Nanobody variants against a GxxExxY protein

The nanobody covers a mixed surface of helix, strand and loop on its target, a GxxExxY protein from a marine sediment metagenome, where hydrophobic side chains lie beside exposed backbone.

Target: MILLTQQFEKRLTNEYFAEHFIDKHVQRRVALGPTQVPIVNKMMNVITRWADAIVFEPRLITIIEFKMEPKGDAIGQLNLYAQEFGKSLAYQQYWDRPVLKLLVTTRIDDGVQEQANEHGIEYQVFRPDWVKFWERQRRRL

Starting binder: QLQLVESGGGLVQAGGSMRLSCAASRNINFEQMGWHRQAPGKQRELVAKIIDDSPIDADSVKGRFTISRDNTKNTVYLQMNSLKVEDTAVYYCAAFYQPTVEIYWGQGTQVTVSS

Folding the sequences together gives this model.
């Protein structure tokens, strides 16, 4: 179940970048913390945080979380990643750029979307054909 | 039509303190607000900003300056303590307006630290 969810999120992520960020500087599985070395951070009593992706543009940084299903925990994750990005010295050259927090998911959930809006998080729906097919099959009675 | 209005700048002796304020002309919730500065002959640099409720401080001012904002998130403050001559600069307020992905800048306020 966890492995299948990770595989679907990886597919969603790959297809999203192929459609929306093909010419952009994208880093994926981005370590955020005092250092770029998780064991060193742990020795400093700091948990390394892992953002799904960060897009680096001349006038904008976008921190992205991908979820197959919209869940409120993505709001907290994105807020934490933006906070930790501003503490990650490896990225200090980018701190003068605004940070857009982006949730990419497969459908609207009104409660999650309202929470995202309240926290300045952009909520985007991305529905490639395989998602539409899977959702229809799961919802048949 | 959206304007950022800075206040609080001026002349201060080294070791002194000063508080800058910046307010938007409209009640708009900004995700991010902050302060940059530009000394003569230098590029504009980040001083401090706040994303939601989380501050980010440049190393050059860490421990000396404190950024905060009000509950409406359209006003930001910079408390500057232990001022040094090298803090002399024009200080600019900045706010990020997410719906249009735009940065708004104030006109700047001069801070001069004399020895």
């Amino acid at each position: 179940m966890i492995l299948l969810t990770q595989q679907f999120e990886k597919r969603l992520t790959n297809e999203y970048f192929a459609e929306h960020f093909i010419d952009k500087h994208v880093q994926r599985r981005v370590a955020l913390g005092p250092t770029q070395v998780p064991i060193v951070n742990k020795m400093m009593n700091v948990i390394t945080r892992w953002a799904d992706a960060i897009v680096f543009e001349p006038r904008l940084i976008t921190i992205i979380e991908f979820k197959m299903e919209p869940k409120g925990d993505a709001i907290g994750q994105l807020n934490l990643y933006a906070q930790e990005f501003g503490k990650s010295l490896a990225y200090q050259q980018y701190w003068d750029r605004p940070v857009l927090k982006l949730l990419v998911t497969t459908r609207i959930d009104d409660g999650v979307q309202e929470q995202a809006n309240e926290h300045g998080i952009e909520y985007q729906v991305f529905r490639p054909d395989w998602v539409k097919f899977w959702e229809r099959q799961r919802r048949r009675l | 039509q959206l304007q950022l209005v800075e206040s609080g700048g001026g002349l201060v002796q080294a070791g002194g303190s000063m508080r800058l304020s910046c307010a938007a002309s409209r009640n708009i919730n900004f995700e991010q607000m902050g302060w940059h500065r530009q000394a003569p002959g230098k590029q504009r640099e980040l001083v401090a900003k706040i994303i939601d409720d989380s501050p980010i401080d440049a190393d050059s001012v860490k421990g000396r300056f404190t950024i905060s904002r009000d509950n409406t998130k359209n006003t930001v403050y910079l408390q500057m303590n232990s001022l040094k001559v090298e803090d002399t600069a024009v200080y600019y307020c900045a706010a990020f307006y997410q719906p249009t992905v735009e940065i708004y800048w104030g006109q700047g306020t001069q801070v001069t630290v004399s020895s």

Numbering is sequential along each chain. In the starting binder, CDR1 meets target P98, V99 and G120; CDR2 and nearby framework cover target Q83, G86, W95 to R97 and V99; and CDR3 rests on target L60, P98, L100 and G120. All structures and binding changes are computed from modelled interfaces, not measured. Each design is made from and compared with the reference, the best design so far, initially the starting binder.

1. With I56->M in CDR2, the binder is predicted to hold the target more loosely. Isoleucine lies against target G86 and W95, whereas the variant cannot be placed reliably. Flexible methionine may fit this spot less snugly.

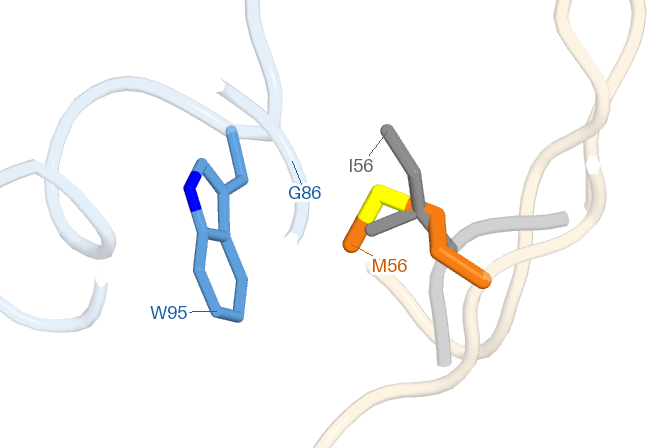
I56->M beside target G86 and W95, with the old side chain gray, the new one orange and target residues blue. In every panel, a dashed line is a polar contact in that particular model; the text goes by what most predictions agree on, which may be fewer bonds.

2. The Q32->M, V101->F variant is expected to lose much affinity. Binder Q32 in CDR1 hydrogen-bonds to the backbone of target V99, and binder V101 in CDR3 touches target L60. No dependable pose emerges. Methionine cannot replace the amide's bond and phenylalanine may be too large, but their effects are not separated.

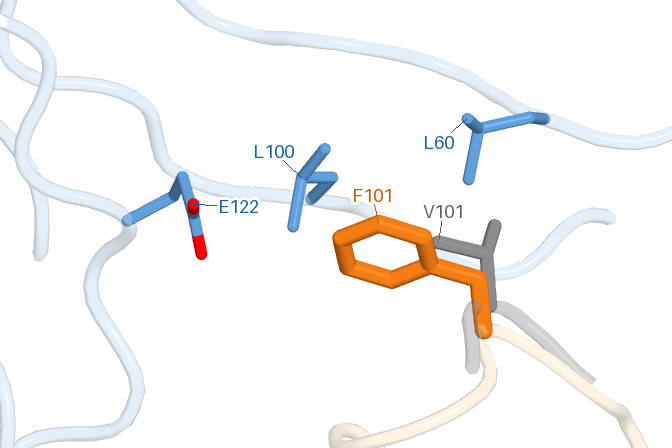
V101->F overlaid on the reference pose, with target L60, L100 and E122.

3. Predicted binding by the E31->Y variant trails the reference by far. The CDR1 glutamate sits against target G120, and the variant has no clear placement. An aromatic ring may be too bulky so near the target's backbone.

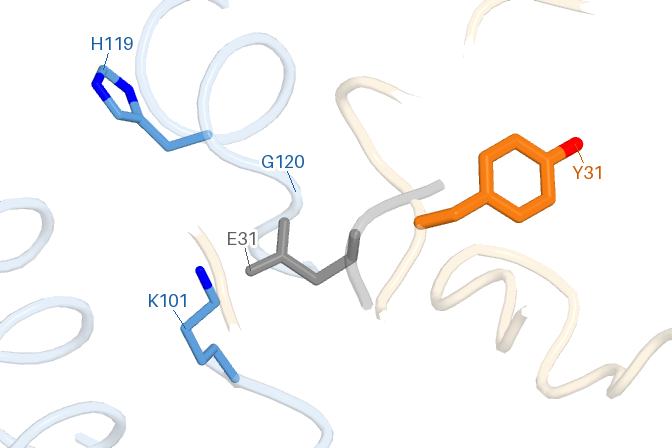
E31->Y with target K101, H119 and G120.

4. The computed affinity conferred by S54->D and I56->P falls far below that of the reference. These CDR2 positions originally meet target Q83, G86 and W95; their new contacts are uncertain. Proline could distort the loop, or aspartate could bring an unpaired charge against the target helix.

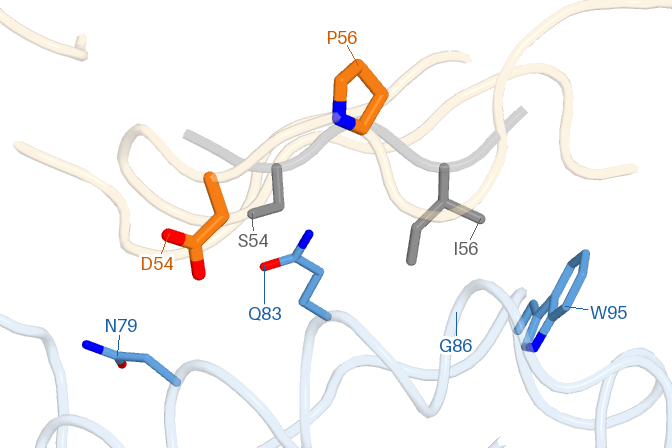
S54->D and I56->P overlaid on the reference pose, with target N79, Q83, G86 and W95.

5. With E31->W and I56->H, modelled binding is much looser. No reliable pose shows what becomes of the contacts with target G120, G86 and W95. A large ring at binder position 31 echoes design 3, although polar histidine may also replace isoleucine poorly.

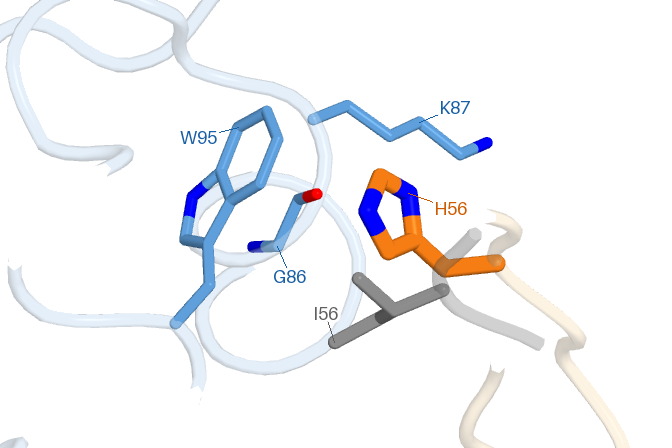
I56->H with target G86, K87 and W95.

6. The I56->L variant is expected to keep roughly the reference's affinity. Leucine preserves the packing against target G86 and W95, though binder I51 loses touch with target V99. This close relative of isoleucine seems tolerated, and the starting binder remains the reference.

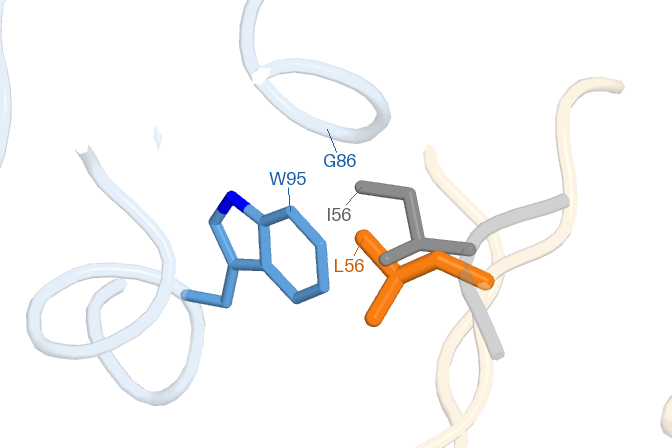
I56->L with target G86 and W95.

7. Computed binding by the Q32->Y, V101->Y variant lags far behind the reference. The original residues contact target P98, V99 and L60, while the variant finds no convincing pose. As in design 2, loss of the amide or added bulk may be responsible.

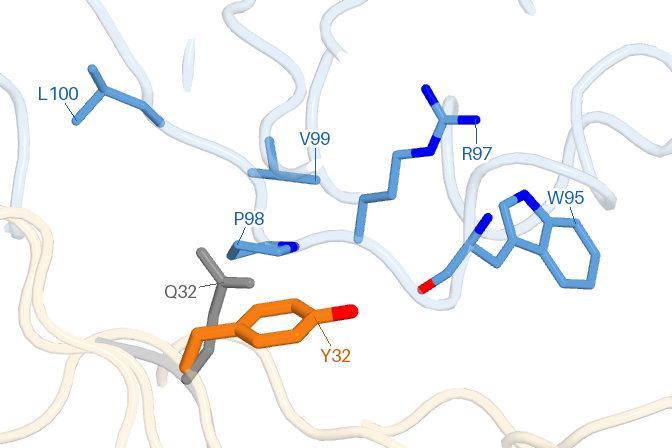
Q32->Y overlaid on the reference pose, with target W95 and R97 to L100.

8. The predicted affinity conferred by Q98->H and P99->K in CDR3 far exceeds that of the reference. Glutamine touches target L100 and bonds to the G120 backbone; histidine instead lies against target G120 and I121 and hydrogen-bonds to N117. Lysine also bonds to target N117, where proline has no stable contact. Reaching this helix may explain the gain, which cannot be assigned to either mutation alone. This design becomes the reference.

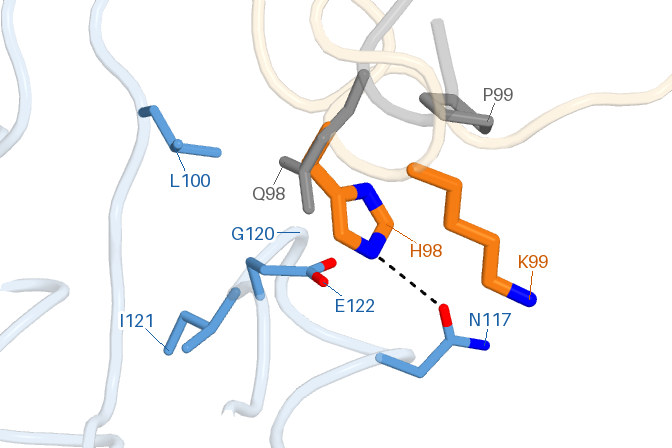
Q98->H and P99->K with target L100, N117, G120 and I121.

9. With E31->N and S54->L, the binder is predicted to bind much like the reference. Asparagine stays against target G120 but gives up the salt bridge that glutamate makes to target K101 in this reference. Leucine extends serine's contact with target Q83 to G86 and K87, and binder N29 gains a bond to the target E118 backbone. Gains and losses may cancel, and neither mutation is kept.

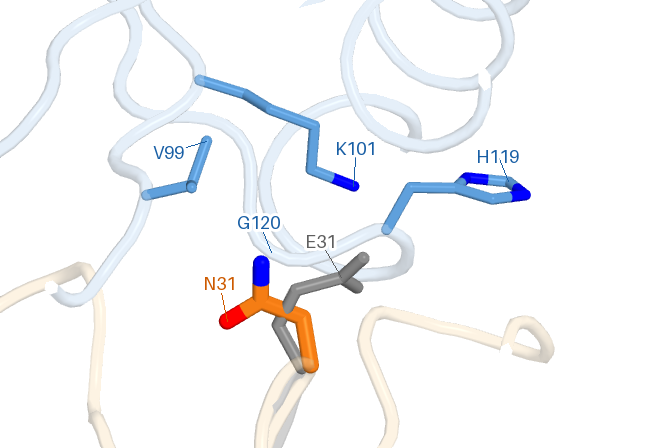
E31->N with target V99, K101, H119 and G120.

10. The N29->R, Q32->N variant is expected to lose substantial affinity. Arginine gives up a glancing contact with target E118, while the new asparagine retains the bond to the target V99 backbone. Elsewhere, binder L46 and I51 part from target W95 and V99, and contacts form with target A82, Q83 and H119. The shorter amide may shift the binder, but these mixed changes do not clearly explain so large a loss.

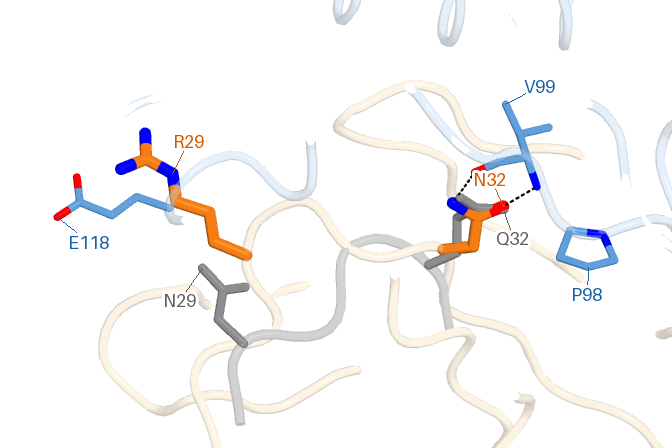
N29->R and Q32->N with target P98, V99 and E118.

11. Modelled binding by the N29->D, F96->L variant falls far short of the reference. Binder N29 only grazes target E118, whereas F96 in CDR3 spans target L60, P98 and L100. The variant's placement is uncertain. Leucine may underfill that hydrophobic patch, and aspartate may repel target E118.

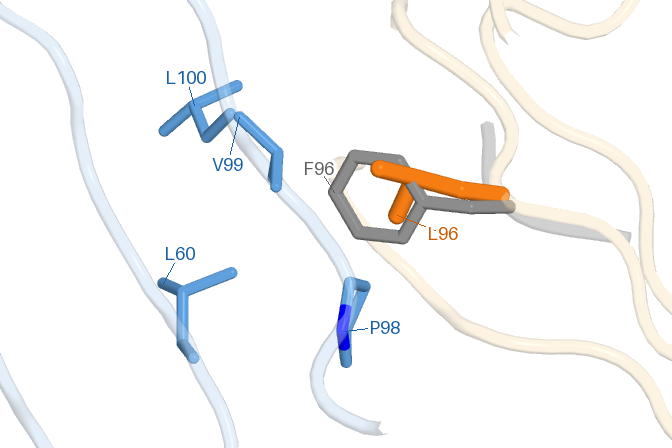
F96->L overlaid on the reference pose, with target L60 and P98 to L100.

12. The computed affinity conferred by H98->T and K99->L is far below that of the reference. Both hydrogen bonds to target N117 disappear. Threonine merely brushes target L100 and G120, and leucine makes no lasting contact, suggesting that CDR3 loses its hold with nothing to compensate.

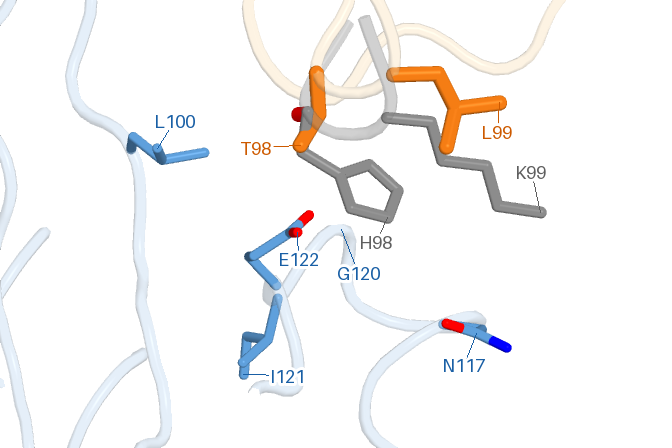
H98->T and K99->L with target L100, N117, G120 and I121.

13. With Q32->M and D52->S, predicted binding is much looser. Binder Q32 bonds to the target V99 backbone, while D52 in CDR2 has no steady partner. The variant yields no trustworthy pose. The missing amide is a plausible cause, though serine may contribute.

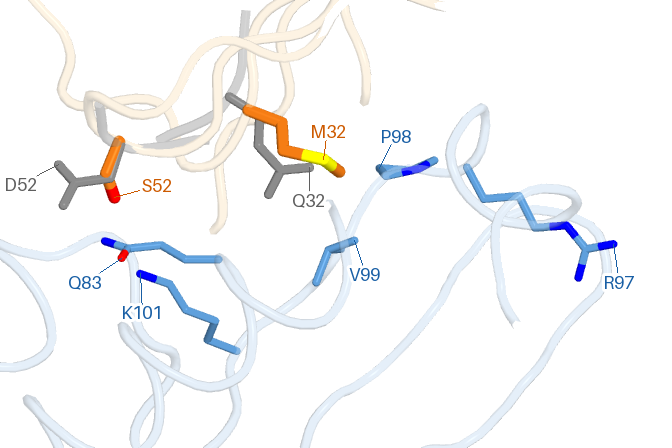
Q32->M and D52->S overlaid on the reference pose, with target Q83, P98, V99 and K101.

14. The S54->Q, F96->M variant is expected to suffer a large loss of affinity. Serine touches target Q83 and phenylalanine covers target L60, P98 and L100; the replacements cannot be located with confidence. As in design 11, the ring's removal may matter, but neither design isolates it.

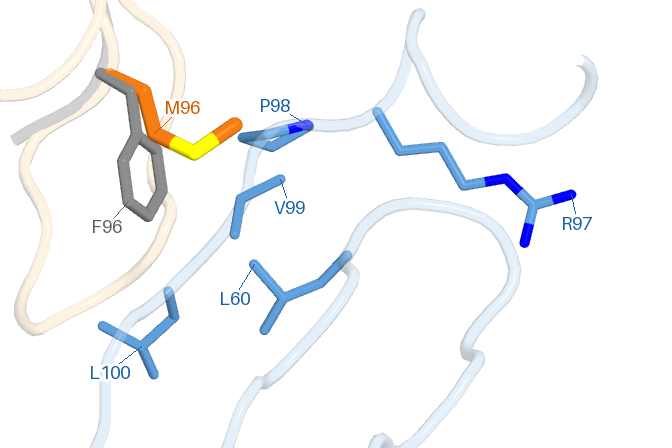
F96->M overlaid on the reference pose, with target L60 and R97 to L100.

15. Predicted binding by the I103->L variant surpasses that of the reference. This CDR3 isoleucine touches target P98 in the starting binder but has no stable contact in the current reference. Leucine restores that packing, perhaps because its branch lies farther from the backbone. This design becomes the reference.

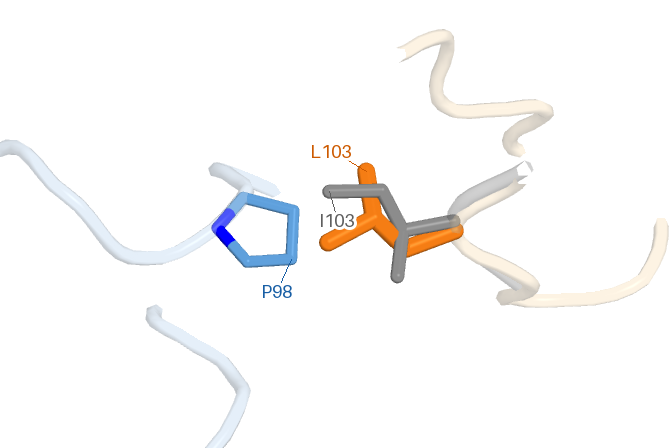
I103->L with target P98.

16. The modelled affinity conferred by Q32->I and I56->L trails the reference by a wide margin. The binder adopts a different pose, in which position 32 trades its bond to target V99 for contact with target M44, and position 56 leaves target G86 and W95. Because I56->L alone is tolerated in design 6, Q32->I is the likelier cause.

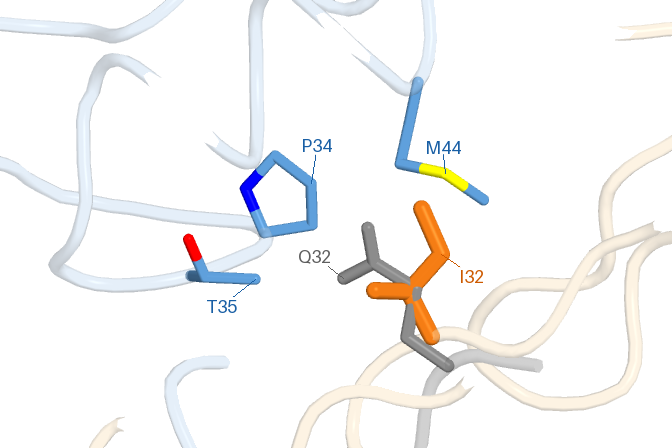
Q32->I with target P34, T35 and M44, the reference binder overlaid on the variant's pose.

17. With S54->R and I56->V, the binder is predicted to hold the target far more loosely. The original pair meets target Q83, G86 and W95, and the variant has no well-defined pose. Arginine may be repelled by nearby target K87, or valine may be too short to pack well.

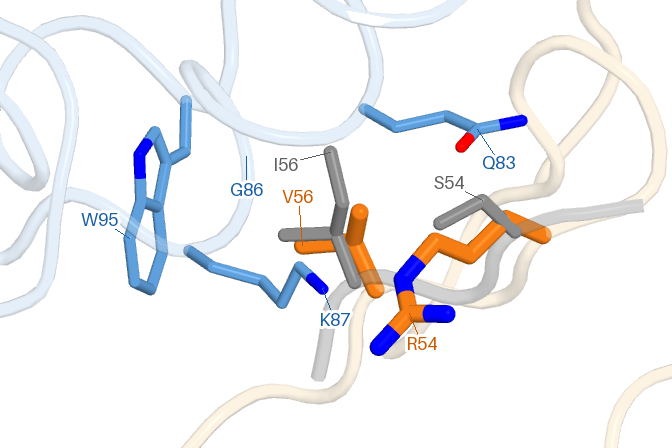
S54->R and I56->V with target Q83, G86, K87 and W95.

18. The E31->K, H98->P variant is expected to gain affinity. Where glutamate touches target G120, lysine bonds to the target E118 backbone and lies against H119. Proline gives up histidine's bond to target N117 and contact with I121, resting on G120 and E122. Lysine may suit the carbonyls at the helix end and proline may stiffen CDR3, but their shares are unknown. Both mutations are kept.

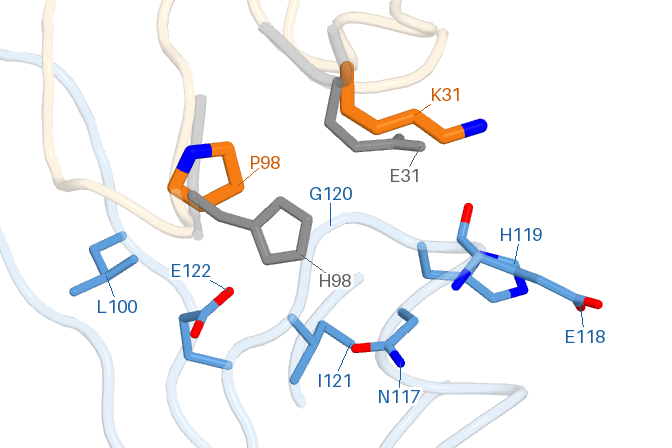
E31->K and H98->P with target L100 and N117 to E122.

Design 18 is the best overall. It carries E31->K, Q98->P, P99->K and I103->L relative to the starting binder and is predicted to bind far more tightly, with a confidently modelled interface.

Final binder: QLQLVESGGGLVQAGGSMRLSCAASRNINFKQMGWHRQAPGKQRELVAKIIDDSPIDADSVKGRFTISRDNTKNTVYLQMNSLKVEDTAVYYCAAFYPKTVELYWGQGTQVTVSS

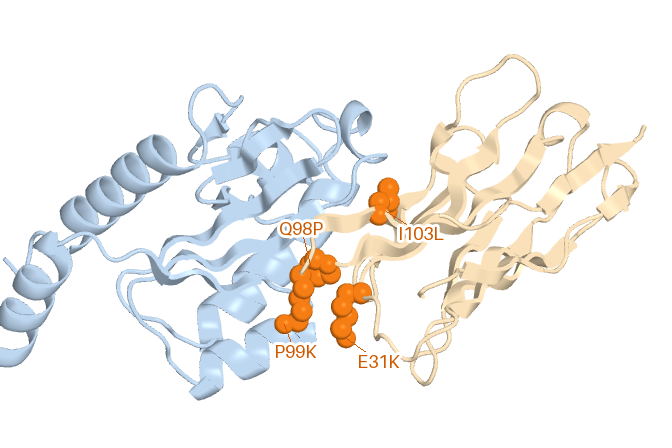
The final complex, with the target pale blue, the binder pale orange and side chains that differ from the start as orange spheres.

The predictions favor a binder that combines hydrogen bonds to the target's backbone with closely fitted hydrophobic packing. Binder Q32 bonds to target V99, binder K49 (never varied) to target W95 and R97, and binder K31 to target E118, while binder D52 adds a salt bridge to target K101. For packing, the favored binder residues are isoleucine or leucine at 56 against target G86 and W95, and F96, V101 and L103 over the patch formed by target L60, P98 and L100. Histidine or proline serves at binder position 98 alongside K99; the bonds to target N117 appear dispensable, since the final interface lacks them.

The predictions disfavor aromatic residues at binder position 31 and methionine at 56. Every design that replaces binder Q32 or F96, or puts a ring at 101, also has much weaker predicted binding, although that evidence comes entirely from paired mutations.